Substitutions in a minibinder against an HrcA domain protein

The target was a protein from the Parcubacteria group annotated as containing the C-terminal domain of the heat-inducible transcription repressor HrcA; the sequence used may represent one domain. Its binding site comprised two helical stretches and the loop following each, with a hydrophobic patch bordered by charged residues.

Target sequence: MLIIKMETRQQEILNLVIKEYSETAEPVGSQILVEKYKLDISPAPVRMEMVELSEGGYLNQPYTSAGRVPTDKAYRFFVDQLPPGQSFRQ

Starting minibinder, 66 residues: EEESAEEIMRKIEKAAAENPGNKRVEKLLELANIAYKIYKKSGGKNSSRSLKILQKILELLEEVLQ

Predicted complex (target, then binder):
Amino acid sequence: MLIIKMETRQQEILNLVIKEYSETAEPVGSQILVEKYKLDISPAPVRMEMVELSEGGYLNQPYTSAGRVPTDKAYRFFVDQLPPGQSFRQ
Amino acid sequence: EEESAEEIMRKIEKAAAENPGNKRVEKLLELANIAYKIYKKSGGKNSSRSLKILQKILELLEEVLQ
């Protein structure tokens, strides 16, 4: 039952970063995720998870003190969590 | 020098129409529609960033459909 996958909280945060970046085109900070999406955790743990996601290659910080932007790896992981398409045989 | 946002959207929409029920393609189209809305409303830096988002979505869509 233990398969290699990102923690549920990290998955939620990554999905929200993708959504927020698509909606604003601005690098995403932990504060806005907590406030806008009404997360039940404080910004500090969220920021720590975002640092871990960056270290894993899922997020990038375009410059010092900037928020985070999703990488190609993030979008691929996001898609891979969904079932493959239903290509009917034929 | 790159494809326009409108051309990118047409390619994404075509891929979705050709692959009904593909949840990966459906989600990518959803993201593209959001980014395109911001592209049309925005100017300057945000337009450019939204176009890059669309380009990434198209690249991933093409990879998913290989």

The binder faced the site mainly through its second and third helices. All structures and outcomes were predictions, unsupported by any measurement of affinity.

Trial 1. The change p.Lys23Asp reversed a charge at the start of binder helix 2, where lysine lay against target Pro83. The variant scored level with the starting design, which remained the running best. Aspartate only grazed target Leu82, Pro83 and Gly85, suggesting that the lysine's contact had contributed little.

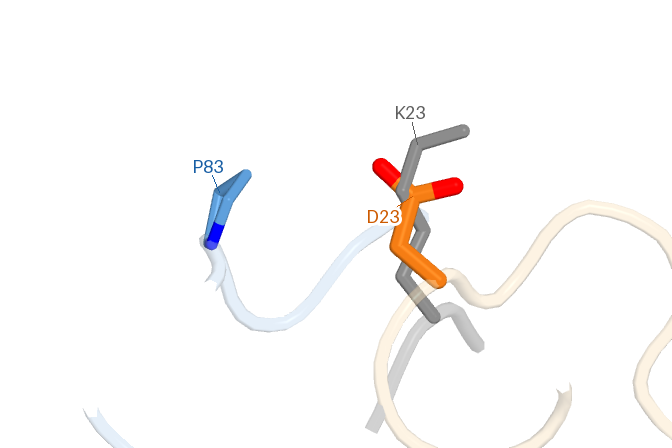
The p.Lys23Asp change beside target Pro83, with the old side chain in gray, the new one in orange and the target in blue. These views use one predicted model apiece and draw its polar contacts as dashes; the text goes by what most predictions agree on, which may be fewer bonds.

Trial 2. In binder helix 3, p.Asn46Ile replaced an asparagine that rested on target Ala25. The predicted gain was large, and the variant became the running best. Isoleucine contacted both Ala25 and Glu26 of the target. A branched hydrocarbon probably covered this loop better than an amide, which is costly to remove from water without a hydrogen-bond partner.

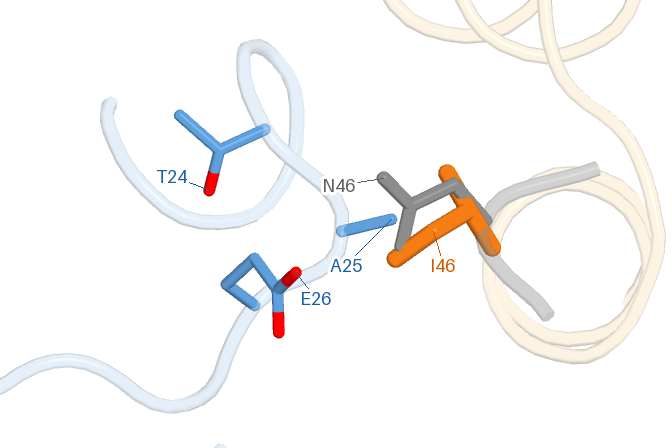
The p.Asn46Ile change with target Thr24, Ala25 and Glu26.

Trial 3. The change p.Ser50Ala removed a hydroxyl from binder helix 3, where serine brushed target Ala25. It scored below the running best and was dropped. Alanine made the same marginal contact, but packing shifted elsewhere, and binder Ile46 parted from target Ala25. Serine may have helped to seat the helix against this loop.

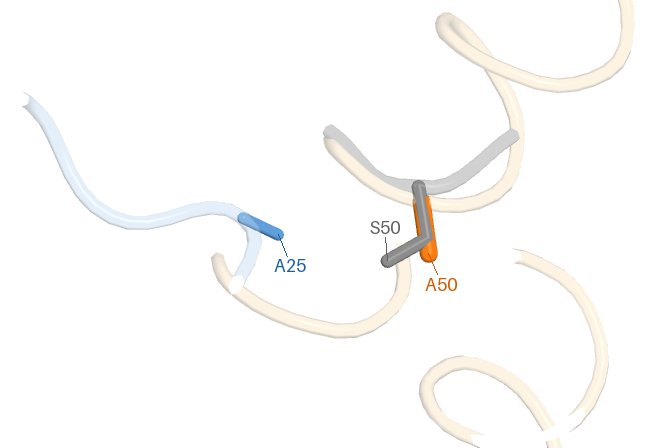
The p.Ser50Ala change with target Ala25.

Trial 4. In the loop before binder helix 2, p.Asn19Ser shortened a residue with no persistent target contact. The prediction was essentially unchanged, and asparagine was retained. Serine also stayed clear of the interface, which probably explained the tolerance.

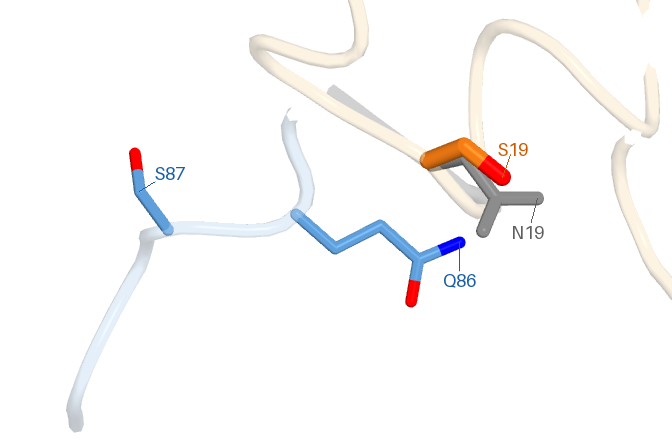
The p.Asn19Ser change with target Gln86 and Ser87.

Trial 5. The change p.Glu59Gln neutralized a binder helix 3 glutamate that formed a salt bridge with target Arg76 but lay near the like charge of target Asp72. The result was a near tie, leaving the running best in place. Glutamine engaged neither residue, so the lost attraction and the relieved repulsion may have cancelled.

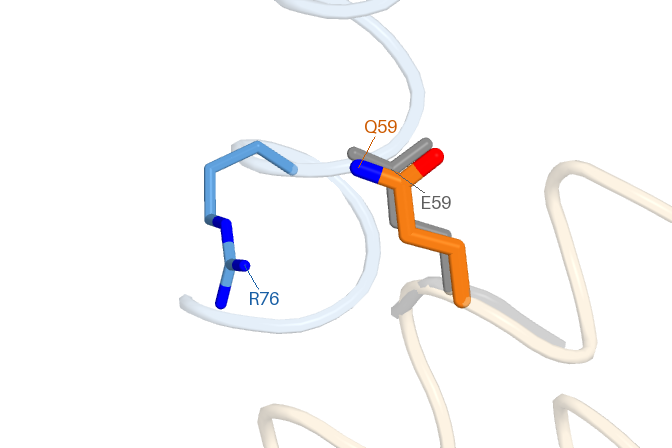
The p.Glu59Gln change with target Arg76.

Trial 6. With p.Lys23Val, a small hydrophobic residue replaced the binder lysine that touched target Pro83. This design was more likely to bind, by the model, and was carried forward. Valine had no lasting contact in this structure, while binder Arg24 exchanged hydrogen bonds to the backbone of target Val79 and Leu82 for a salt bridge with Asp80. Binder Leu31 also reached target Ser22 and Tyr75. Since aspartate here had brought no gain, an indirect adjustment of the interface seemed a likelier cause than loss of the positive charge alone.

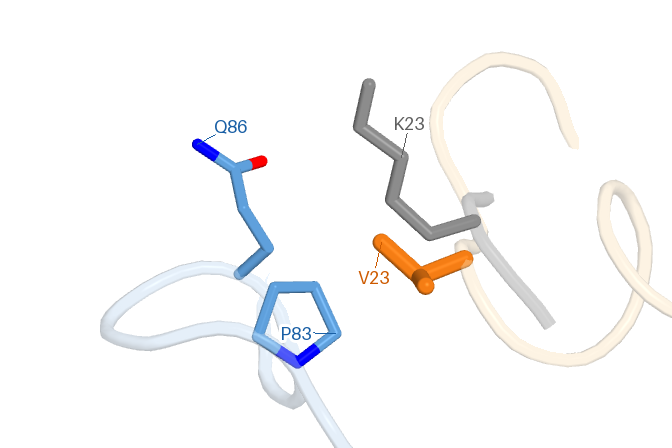
The p.Lys23Val change with target Pro83 and Gln86.

Trial 7. The change p.Ile34Leu reshaped a binder helix 2 side chain lying against target Ser22 and Glu23. It scored above the running best and was adopted. Leucine kept both contacts and reached target Lys19, while binder Ala35 gained a backbone hydrogen bond with target Ser22. Leucine branches farther from the backbone, which may have let the helices fit together more closely.

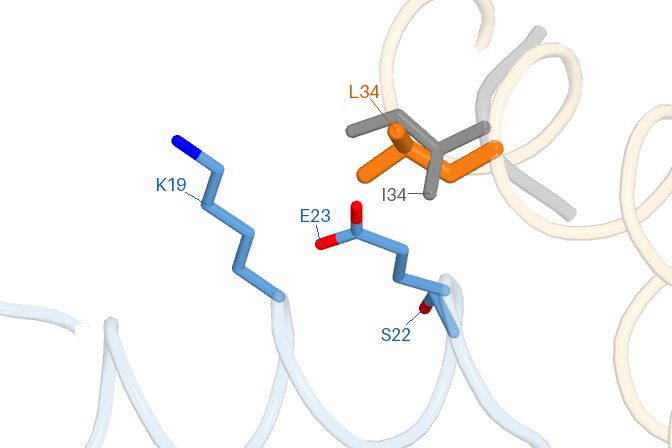
The p.Ile34Leu change with target Lys19, Ser22 and Glu23.

Trial 8. In binder helix 3, p.Lys45Ile replaced a lysine that did not engage the target. There was no clear predicted gain or loss, and the change was not kept. Isoleucine also remained outside the interface, where its hydrophobic surface presumably had nothing to cover.

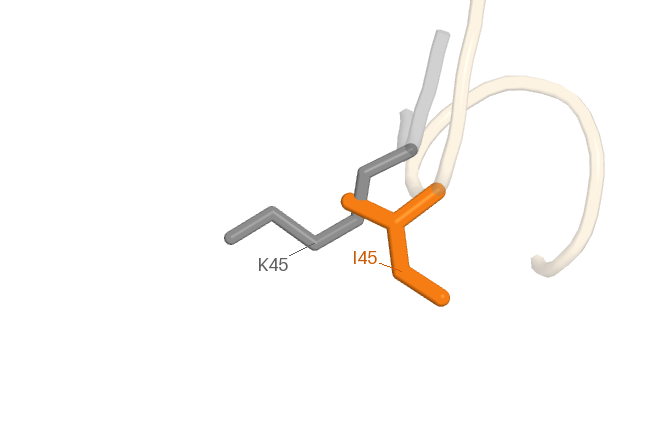
The p.Lys45Ile change, with no target residue near enough to draw.

Trial 9. The change p.Lys56Tyr replaced a binder helix 3 lysine that lay along target Tyr75 and Asp72 and formed a salt bridge with the latter. A predicted loss followed, so lysine stayed. Tyrosine held neither contact, suggesting that this position suited a flexible chain with a positive tip better than a neutral ring.

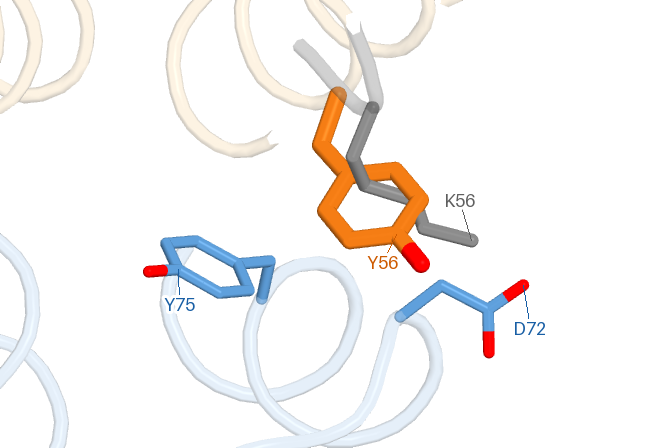
The p.Lys56Tyr change with target Asp72 and Tyr75.

Trial 10. In binder helix 2, p.Arg24Ile removed an arginine that touched target Val79 and paired with target Asp80. The variant scored on a par with the running best and was set aside. Isoleucine nestled against target Val79, Leu82 and Pro84, and this nonpolar packing may have offset the missing salt bridge.

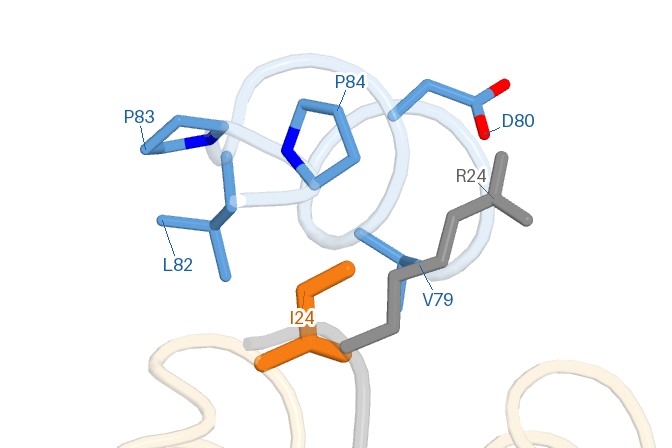
The p.Arg24Ile change with target Val79, Asp80, Leu82, Pro83 and Pro84.

Trial 11. The change p.Ile38Arg placed a long, charged side chain late in binder helix 2, where isoleucine touched target Glu23 and Thr24. It produced a predicted gain and a new running best. Arginine preserved both contacts and added a hydrogen bond to the Thr24 backbone. That bond probably helped, as may a positive charge near the acidic Glu23 and Glu26 of the target.

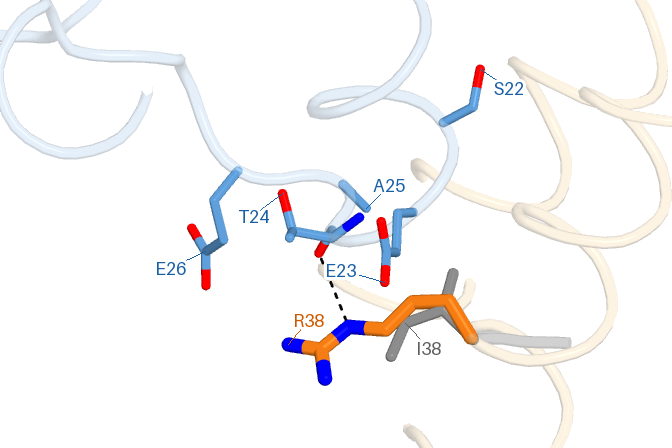
The p.Ile38Arg change with target residues Ser22 through Glu26.

Trial 12. With p.Lys27Ala, binder helix 2 lost a long side chain that contacted target Phe78 and Leu82. The design was about as likely to bind, by the model, and was not adopted. Alanine retained only the Phe78 contact, implying that the lysine's charge and reach were dispensable.

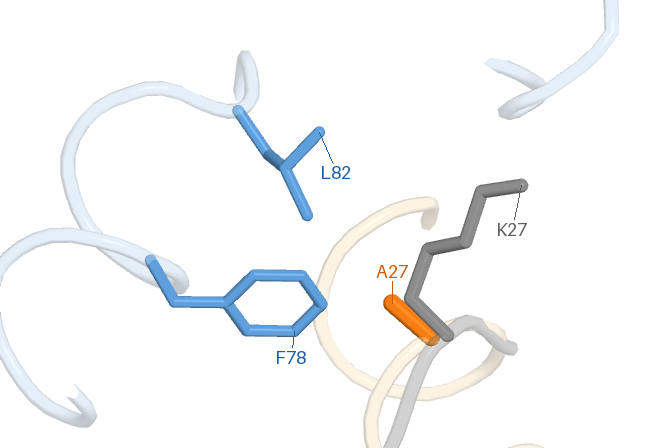
The p.Lys27Ala change with target Phe78 and Leu82.

Trial 13. The change p.Lys27Tyr substituted an aromatic ring for the same lysine beside target Phe78 and Leu82. This variant scored below the running best and was discarded. Tyrosine touched target Phe78, Val79 and Leu82, but binder Leu31 lost target Ser22 and Phe78 while gaining Tyr75. Given that alanine was tolerated, the ring's bulk probably disturbed neighboring packing.

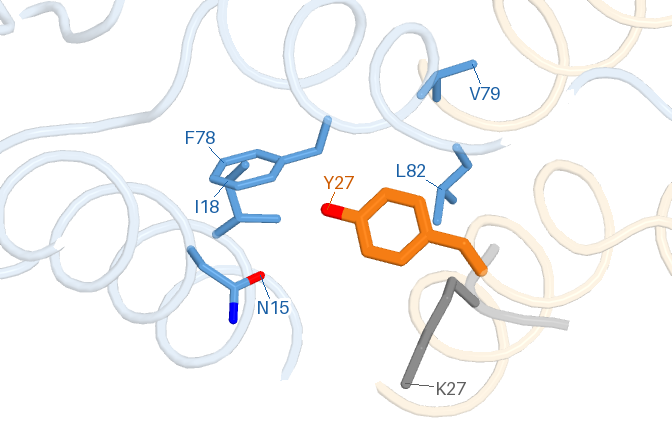
The p.Lys27Tyr change with target Asn15, Ile18, Phe78, Val79 and Leu82.

Trial 14. The change p.Arg24Leu replaced a binder arginine that now hydrogen-bonded to the backbone of target Val79, Asp80 and Leu82 and lay along Pro83 and Pro84. The predicted loss was large, and arginine was retained. Leucine touched only target Val79, and binder Asn22, Val23 and Lys27 lost contacts with the adjoining target loop. Isoleucine, tolerated on an earlier background, had still reached that loop, so disengagement from it seemed more important than loss of charge.

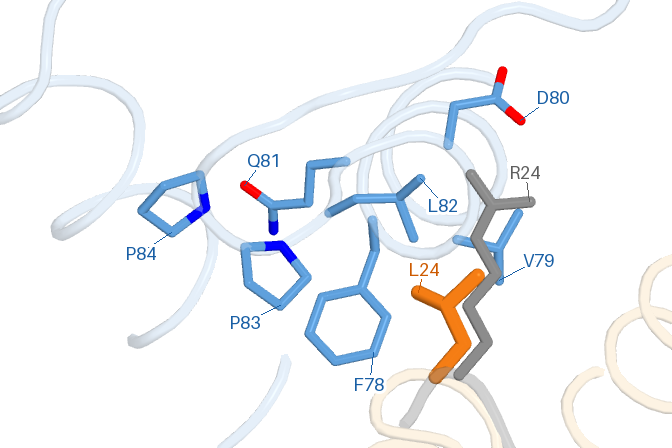
The p.Arg24Leu change with target residues Phe78 through Pro84.

Trial 15. In binder helix 1, p.Met9Phe enlarged a residue lying outside the interface. By the model, the variant was less likely to bind, and it was rejected. Phenylalanine did not engage the target either, so direct contacts did not explain the result. Binder Arg38 and Ile46 lost contact with target Glu23 and Glu26, respectively, perhaps because the ring shifted the helices.

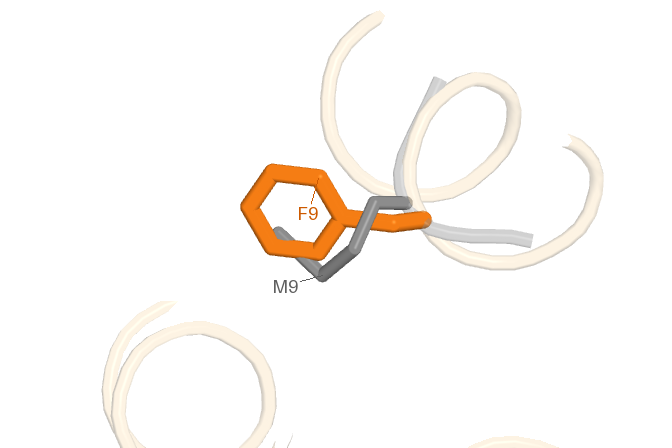
The p.Met9Phe change, with no target residue within drawing range.

Trial 16. The change p.Lys45Ile was repeated on the running best that now carried Arg38, with binder Lys45 still free of the target. The outcome was again neutral, and lysine stayed. Isoleucine found no partner, consistent with a position that contributed little to the interface.

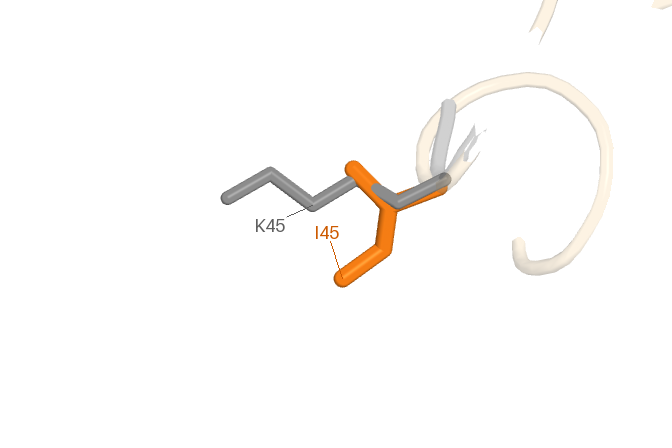
The p.Lys45Ile change, with no target residue close enough to appear.

Trial 17. In binder helix 3, p.Ile57Leu altered a residue lacking any consistent target contact. It scored alongside the running best and was not carried forward. Leucine did reach target Tyr75, but binder Lys56 and Leu60 already touched that residue, and further coverage may have added little.

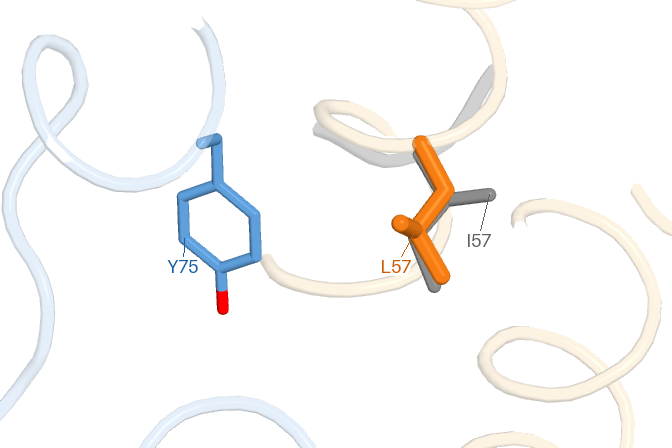
The p.Ile57Leu change with target Tyr75.

Trial 18. The change p.Glu3Phe replaced a glutamate in the binder's N-terminal loop, apart from the interface. The prediction hardly moved, and the running best stood. Phenylalanine formed no stable contact, presumably because it lay too far from the site.

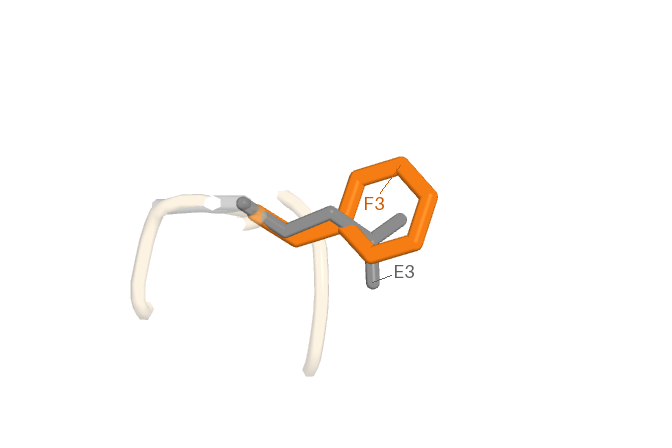
The p.Glu3Phe change, with no target residue near enough to show.

The overall best design, reached in trial 11, carried p.Lys23Val/p.Ile34Leu/p.Ile38Arg/p.Asn46Ile. It scored far above the starting design, and its interface was predicted with confidence.

Final sequence: EEESAEEIMRKIEKAAAENPGNVRVEKLLELANLAYKRYKKSGGKISSRSLKILQKILELLEEVLQ

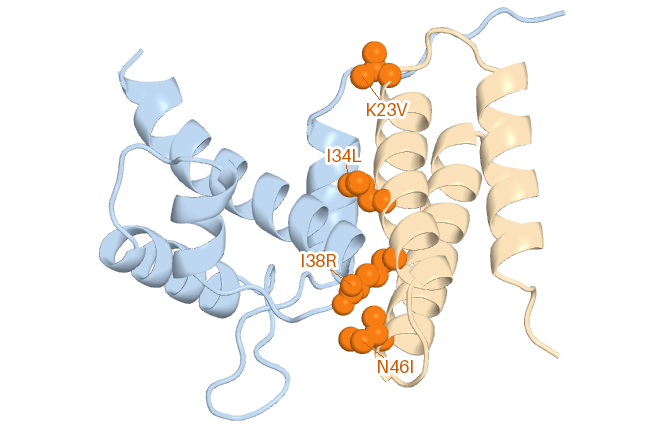
The final complex, with the target in pale blue, the binder in pale orange and side chains differing from the start as orange spheres.

Along target Ser22 to Glu26, the predictions favored hydrophobic packing from binder Ile46 and Leu34, together with a long hydrogen-bond donor, Arg38. At the target's Val79 to Pro84 segment, they favored a binder residue 24 that engaged the loop, as arginine did through backbone hydrogen bonds and packing, with a small nonpolar valine beside it at position 23. Binder Lys56 suited target Asp72 and Tyr75. The modelled interface also rested on binder residues that were never varied: the hydrophobic Leu28, Leu31 and Ile53, and Arg49 and Glu63, which formed salt bridges with target Glu26 and Arg76, respectively.

In the binder, the predictions disfavored leucine at position 24, tyrosine at 27 or 56, alanine at 50 and phenylalanine at 9. Hydrophobic residues outside the interface, at positions 3 and 45, brought no predicted benefit.